# Side-chain replacements in a minibinder against a chromosome segregation ATPase-like protein

The target is a chromosome segregation ATPase-like protein from Aphanothecaceae.

Target sequence: MNWYLVSCRPNKRDLFLKQLDFEIDKNQLGDLFLEKISPSDAMYKDMVLLQISDLSSARIHLKKIEQFQKIEARALSERQVQQFLG

Starting binder: SGKGGRTKEEEFAVSRLLYNESVIWASINKDLIEKWTWRLKNEKLGEEERREIESSLRKAKRIYRQAKKDVKVKRKDLQEAERALGLKLTP

This is the structural model for those sequences.
Amino acid sequence: MNWYLVSCRPNKRDLFLKQLDFEIDKNQLGDLFLEKISPSDAMYKDMVLLQISDLSSARIHLKKIEQFQKIEARALSERQVQQFLG
Amino acid sequence: SGKGGRTKEEEFAVSRLLYNESVIWASINKDLIEKWTWRLKNEKLGEEERREIESSLRKAKRIYRQAKKDVKVKRKDLQEAERALGLKLTP
Repeated sequence: MNWYLVSCRPNKRDLFLKQLDFEIDKNQLGDLFLEKISPSDAMYKDMVLLQISDLSSARIHLKKIEQFQKIEARALSERQVQQFLG
Repeated sequence: SGKGGRTKEEEFAVSRLLYNESVIWASINKDLIEKWTWRLKNEKLGEEERREIESSLRKAKRIYRQAKKDVKVKRKDLQEAERALGLKLTP
């Protein structure tokens, strides 16, 4: 399992997270999407850090969410996660 | 023994990890600069949102300048570790 950077449509991070929570509950994806962290710095306001067990499977579900834009395919190290949290 | 300090193999592994991290960090901040620049040029923004984006863009540019310097430093460190092991140098 790894941490990934996800980008949302402008000003839609809260809606994205609500839609993601709905997908997780509906399809029982708690073992796929393990953790979610929203960086507080304004420069990252449209970004979410997601801990994901399988990137290929996660992409399938993320693409269903209208507010989803992109997931960085290269996993973040723990140190890089801390850089986003500041 | 080499347990009191890093071996050449350990130095290579650390240098490769740090180089890869520096490349990812630079890439992320470059993408942020491009996204914010596009929004300022192409979207109709309220005054407050425009100011927030301009502030975020200035910060991302500052971070990116340092990130590019860090990539160059880490690339040289990795090449030095590769040379010490007789490996092909990372371009």

All structures and binding outcomes here are computed predictions, and none comes from an assay.

## 1. W36→Y and R39→K

Together, W36→Y and R39→K in the binder's first helix are expected to lower affinity for the target. Y36 gains a hydrogen bond to the backbone of target M43, but the shorter K39 only grazes target P10, against which R39 packed. Binder E49 also loses its hydrogen bond to target N11. The starting design remains the running best.

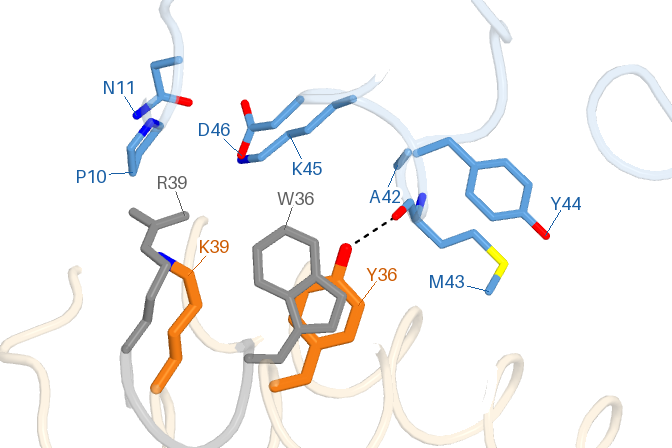
W36→Y and R39→K near target P10, M43 and K45, with old side chains gray, new ones orange and target residues blue. In every panel, a dashed line is a polar contact in that particular model; the text follows the consensus of the predictions, so the two can differ.

## 2. D31→Y and I63→V

The candidate with D31→Y and I63→V is predicted to perform better than the running best. In the first helix, Y31 gives up the aspartate's salt bridge to target K70, but hydrogen-bonds to target S7 and Q69 and packs against S7, M47 and K70. It also removes a negative charge near target E72. In the second helix, V63 retains little contact with target M43. The contacts point to the tyrosine, though it is not tested alone. Both replacements are carried forward.

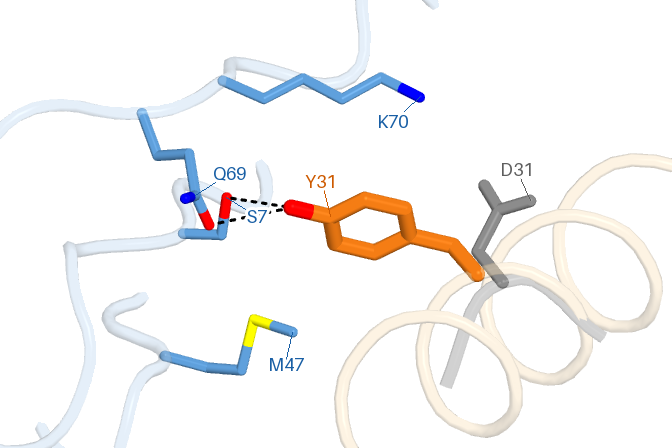
D31→Y with target S7, M47, Q69 and K70.

## 3. E21→R and I24→N

With E21→R and I24→N, predicted binding drops sharply. Binder E21 hydrogen-bonded to target S77 and paired with R79, while binder I24 rested against target R74. The candidate cannot be placed reliably, so its new contacts are unknown, but an arginine facing target R79 would plausibly be repelled. Neither replacement is kept.

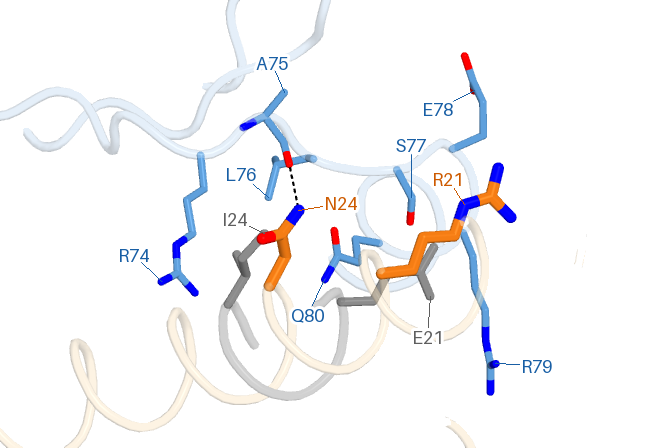
E21→R and I24→N with target R74, S77, R79 and Q80.

## 4. K35→M and R39→K

With K35→M and R39→K, the binder's modelled hold on the target loosens greatly, and no dependable binding geometry emerges. Binder K35 donated hydrogen bonds to target Q69 and the C8 backbone, which methionine cannot do. Binder R39 contacted target P10 and formed a salt bridge with D46. Either replacement could be responsible, and both are dropped.

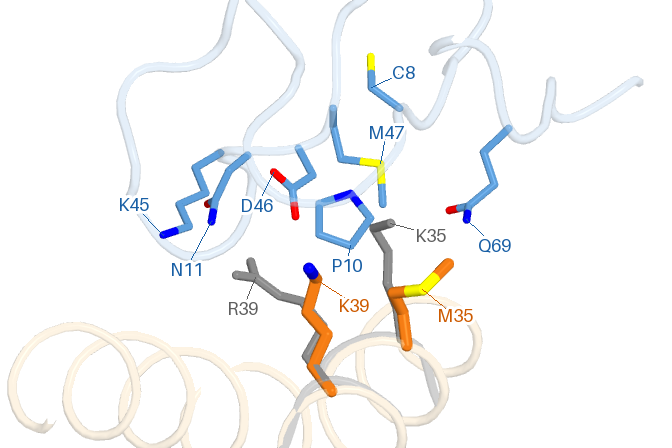
K35→M and R39→K laid onto the earlier design's pose, with target C8, P10, D46 and Q69.

## 5. I24→T and S56→A

The pair I24→T and S56→A outperforms the running best in the prediction. T24 preserves the contact with target R74, and A56 packs against target M43, which the serine only brushed. Alanine suits both a helix and a nonpolar neighbor. Binder W25, I28 and K35 gain contacts, while binder S27 and W36 each lose one. The benefit cannot be assigned to either replacement, and both are carried forward.

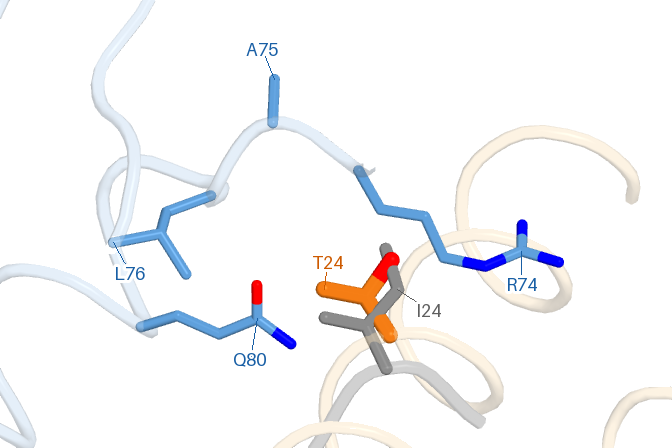
I24→T with target R74, L76 and Q80.

## 6. E43→L

If E43→L is made in the binder's loop, binding is likely to be much poorer. Leucine touches target P10 just as glutamate did, so the local contact does not explain the result. Farther away, binder Y31 and K35 lose hydrogen bonds to target Q69 and S7, respectively, which may reflect a shift in how the first helix sits. E43 stays.

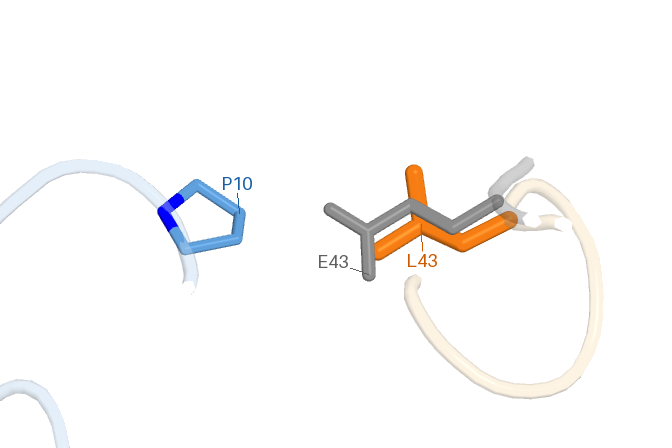
E43→L beside target P10.

## 7. E52→R

E52→R in the binder's second helix is expected to lower affinity substantially. Glutamate formed a salt bridge with target K45, whereas arginine finds no lasting partner. The charge reversal probably turns attraction into repulsion. Binder T24, W25 and Y31 also lose contacts, and the running best is unchanged.

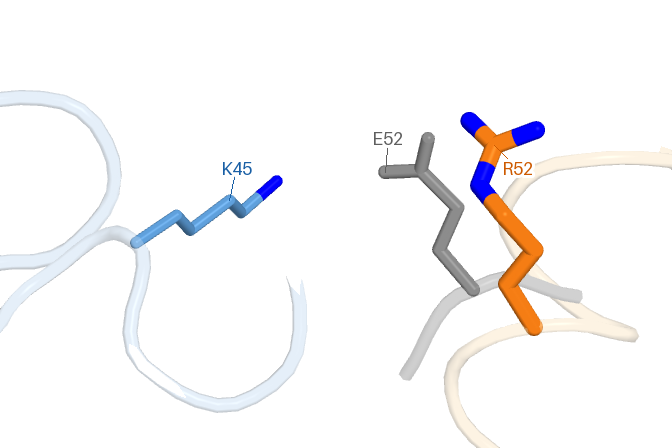
E52→R beside target K45.

## 8. E52→R and A56→Q

The candidate combining E52→R and A56→Q is predicted to perform far worse than the running best. The salt bridge to target K45 again disappears, and the larger, polar Q56 only skims target A42 and M43. Binder W25 comes away from target Q80, Q83 and F84. Since E52→R alone gives a large predicted loss, the glutamine's share is unclear. Neither is kept.

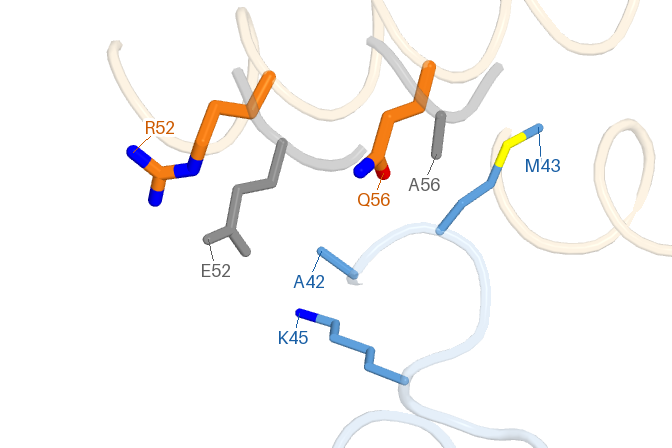
E52→R and A56→Q with target A42, M43 and K45.

## 9. E43→W and E49→D

With E43→W and E49→D, computed binding falls steeply. W43 still lies against target P10. In the second helix, D49 keeps the negative charge but loses both the hydrogen bond to target N11 and the salt bridge to K45, suggesting that aspartate is too short. The two effects cannot be separated, and the candidate is set aside.

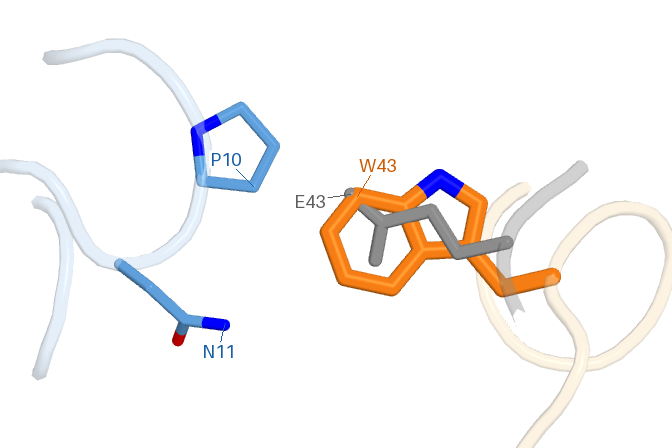
E43→W with target P10 and N11.

## 10. R39→F and K59→L

With R39→F and K59→L, the predicted hold on the target weakens markedly, leaving no trustworthy model of the complex. Binder R39 paired with target D46, and binder K59 paired with target D41 while packing on M43. Nonpolar side chains can form neither salt bridge, a likely reason for the loss. Both replacements are discarded.

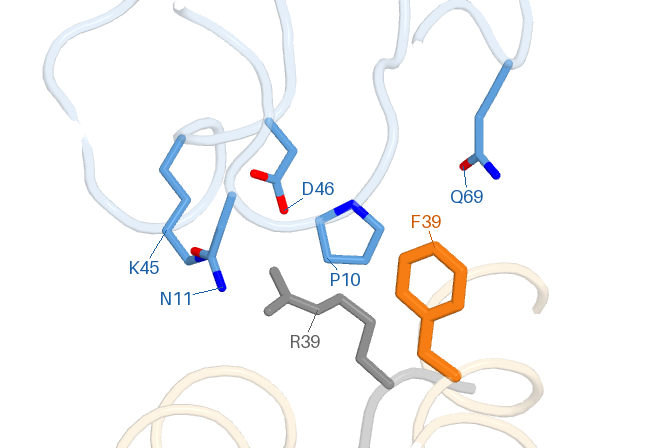
R39→F with target P10, K45 and D46.

## 11. V63→M

V63→M ranks above the running best in predicted binding. Valine had no persistent contact with the target, while the longer, flexible methionine reaches target M43. This nonpolar contact probably accounts for the gain, even though binder W36 loses its own contact with that residue. Binder T24 also picks up target Q80. The replacement is carried forward.

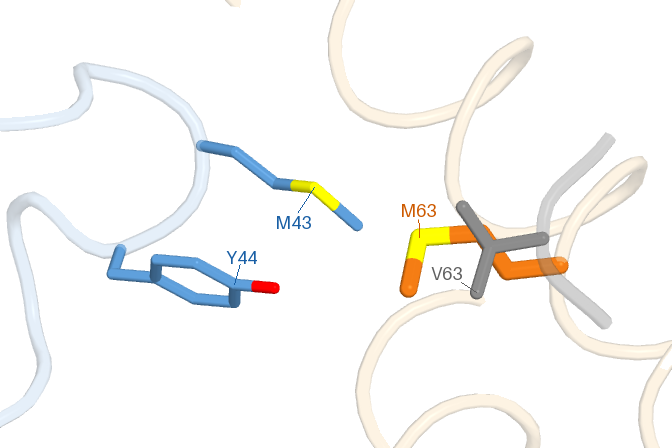
V63→M with target M43 and Y44.

## 12. E21→Y and E43→D

If E21→Y and E43→D are made, binding is likely to be far poorer. The placement of the binder becomes uncertain, so no new contacts can be described. Tyrosine cannot reproduce the salt bridge from binder E21 to target R79, and aspartate shortens the loop side chain that touched target P10. Neither is adopted.

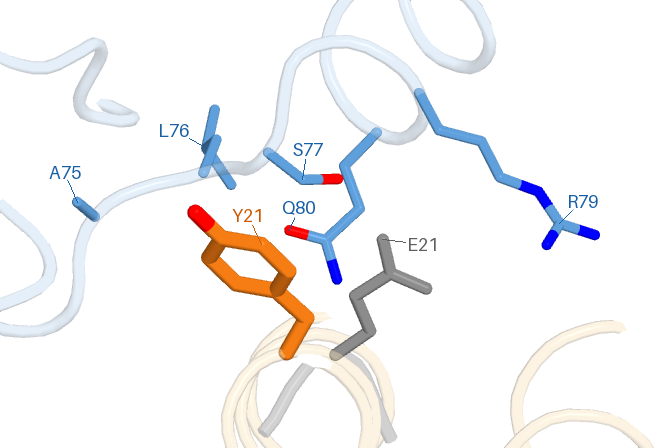
E21→Y with target S77, R79 and Q80.

## 13. Y31→H and W36→F

Y31→H and W36→F are expected to leave affinity about the same. H31 keeps the hydrogen bond to target S7 and the packing on S7 and K70, trading M47 for Q69. Another polar ring therefore seems acceptable here. F36 loses the tryptophan's contact with target D46 and sits only loosely by M43. The running best stays as it is.

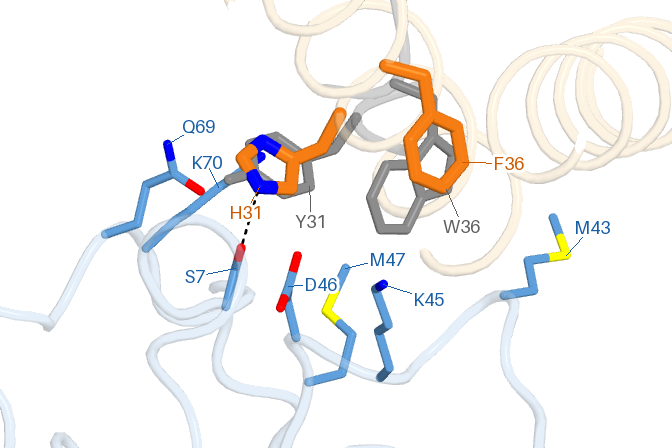
Y31→H and W36→F with target S7, M43, D46, Q69 and K70.

## 14. L18→W and R39→H

The candidate with L18→W and R39→H is predicted to perform worse than the running best. In the first helix, W18 packs against target R79, which leucine hardly reached. H39 keeps the contact with target P10 but, being shorter and mostly uncharged, loses the salt bridge to D46. Binder K35, W36 and E43 also lose contacts. These losses may outweigh the new packing, and the pair is not kept.

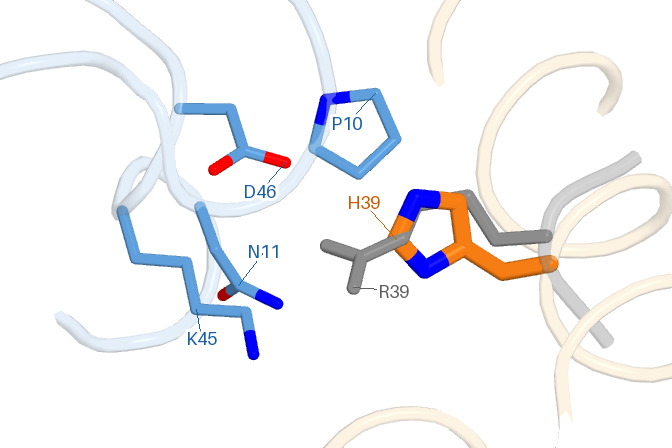
R39→H with target P10, K45 and D46.

## 15. E43→S and M63→L

With E43→S and M63→L, predicted binding goes down considerably. The small S43 no longer holds contact with target P10, and the branched L63 makes only marginal contact with target M43. Both seem to lack reach, though reach cannot explain the earlier result with leucine at binder position 43. The running best is retained.

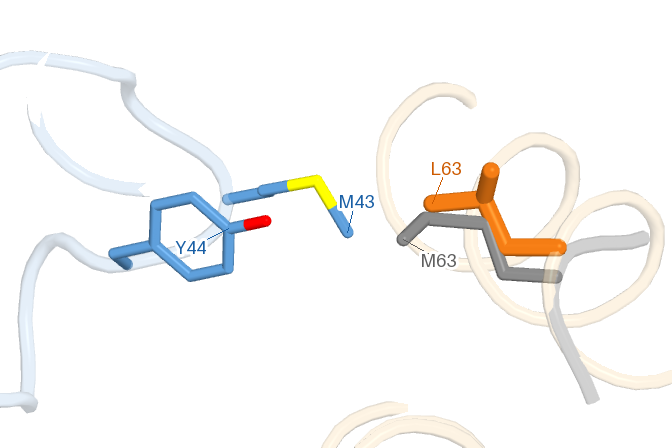
M63→L with target M43 and Y44.

## 16. E21→P

With E21→P, the binder's modelled grip slackens greatly. The backbone hydrogen bond to target Q80 survives, but the hydrogen bond to target S77, the salt bridge to R79 and the packing on S77 and Q80 are gone. Proline may also distort the helix, so the loss need not come from charge alone. E21 stays.

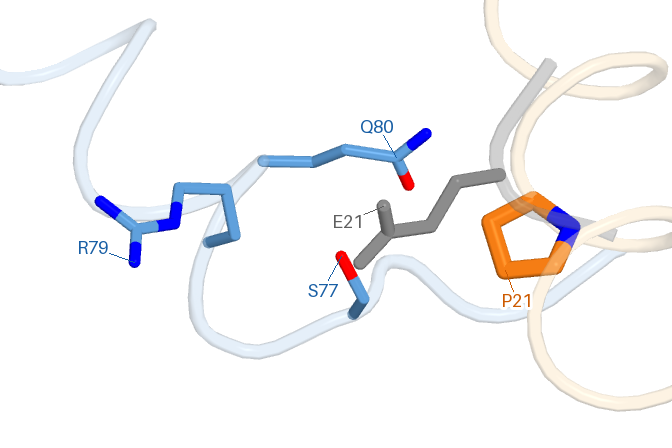
E21→P with target S77, R79 and Q80.

## The final design

The best design overall is candidate 11, which differs from the start by I24→T, D31→Y, S56→A and I63→M. It is predicted to bind far better than the starting design, and its interface is modelled with confidence.

Final binder: SGKGGRTKEEEFAVSRLLYNESVTWASINKYLIEKWTWRLKNEKLGEEERREIESALRKAKRMYRQAKKDVKVKRKDLQEAERALGLKLTP

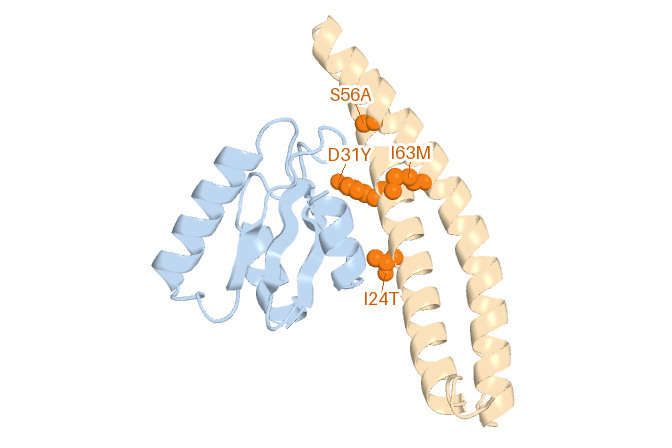
The final complex, with the target pale blue, the binder pale orange and side chains that differ from the start as orange spheres.

## What the predictions favor

On the binder's first helix, the predictions favor glutamate at 21, facing target S77 and R79, and a hydrogen-bonding ring at 31, facing target S7 and K70. They favor keeping binder K35 and R39 by target D46, although these are only replaced in pairs. Binder T24 fits against target R74 and Q80. Binder W25, I28 and L32, never varied, cover target F84, L5, Y44 and M47.

On the second helix, the favored pattern is binder E49 and E52 toward target K45, and binder K59 toward target D41. Binder A56 and M63 pack around target M43, with the long, unbranched side chain at 63 supported by a single replacement. Glutamate is also preferred at binder loop position 43, for reasons the contacts leave unclear.

The changes to avoid are reversing or removing the charges that pair with the target, shortening side chains that must reach a partner, and placing proline at binder position 21.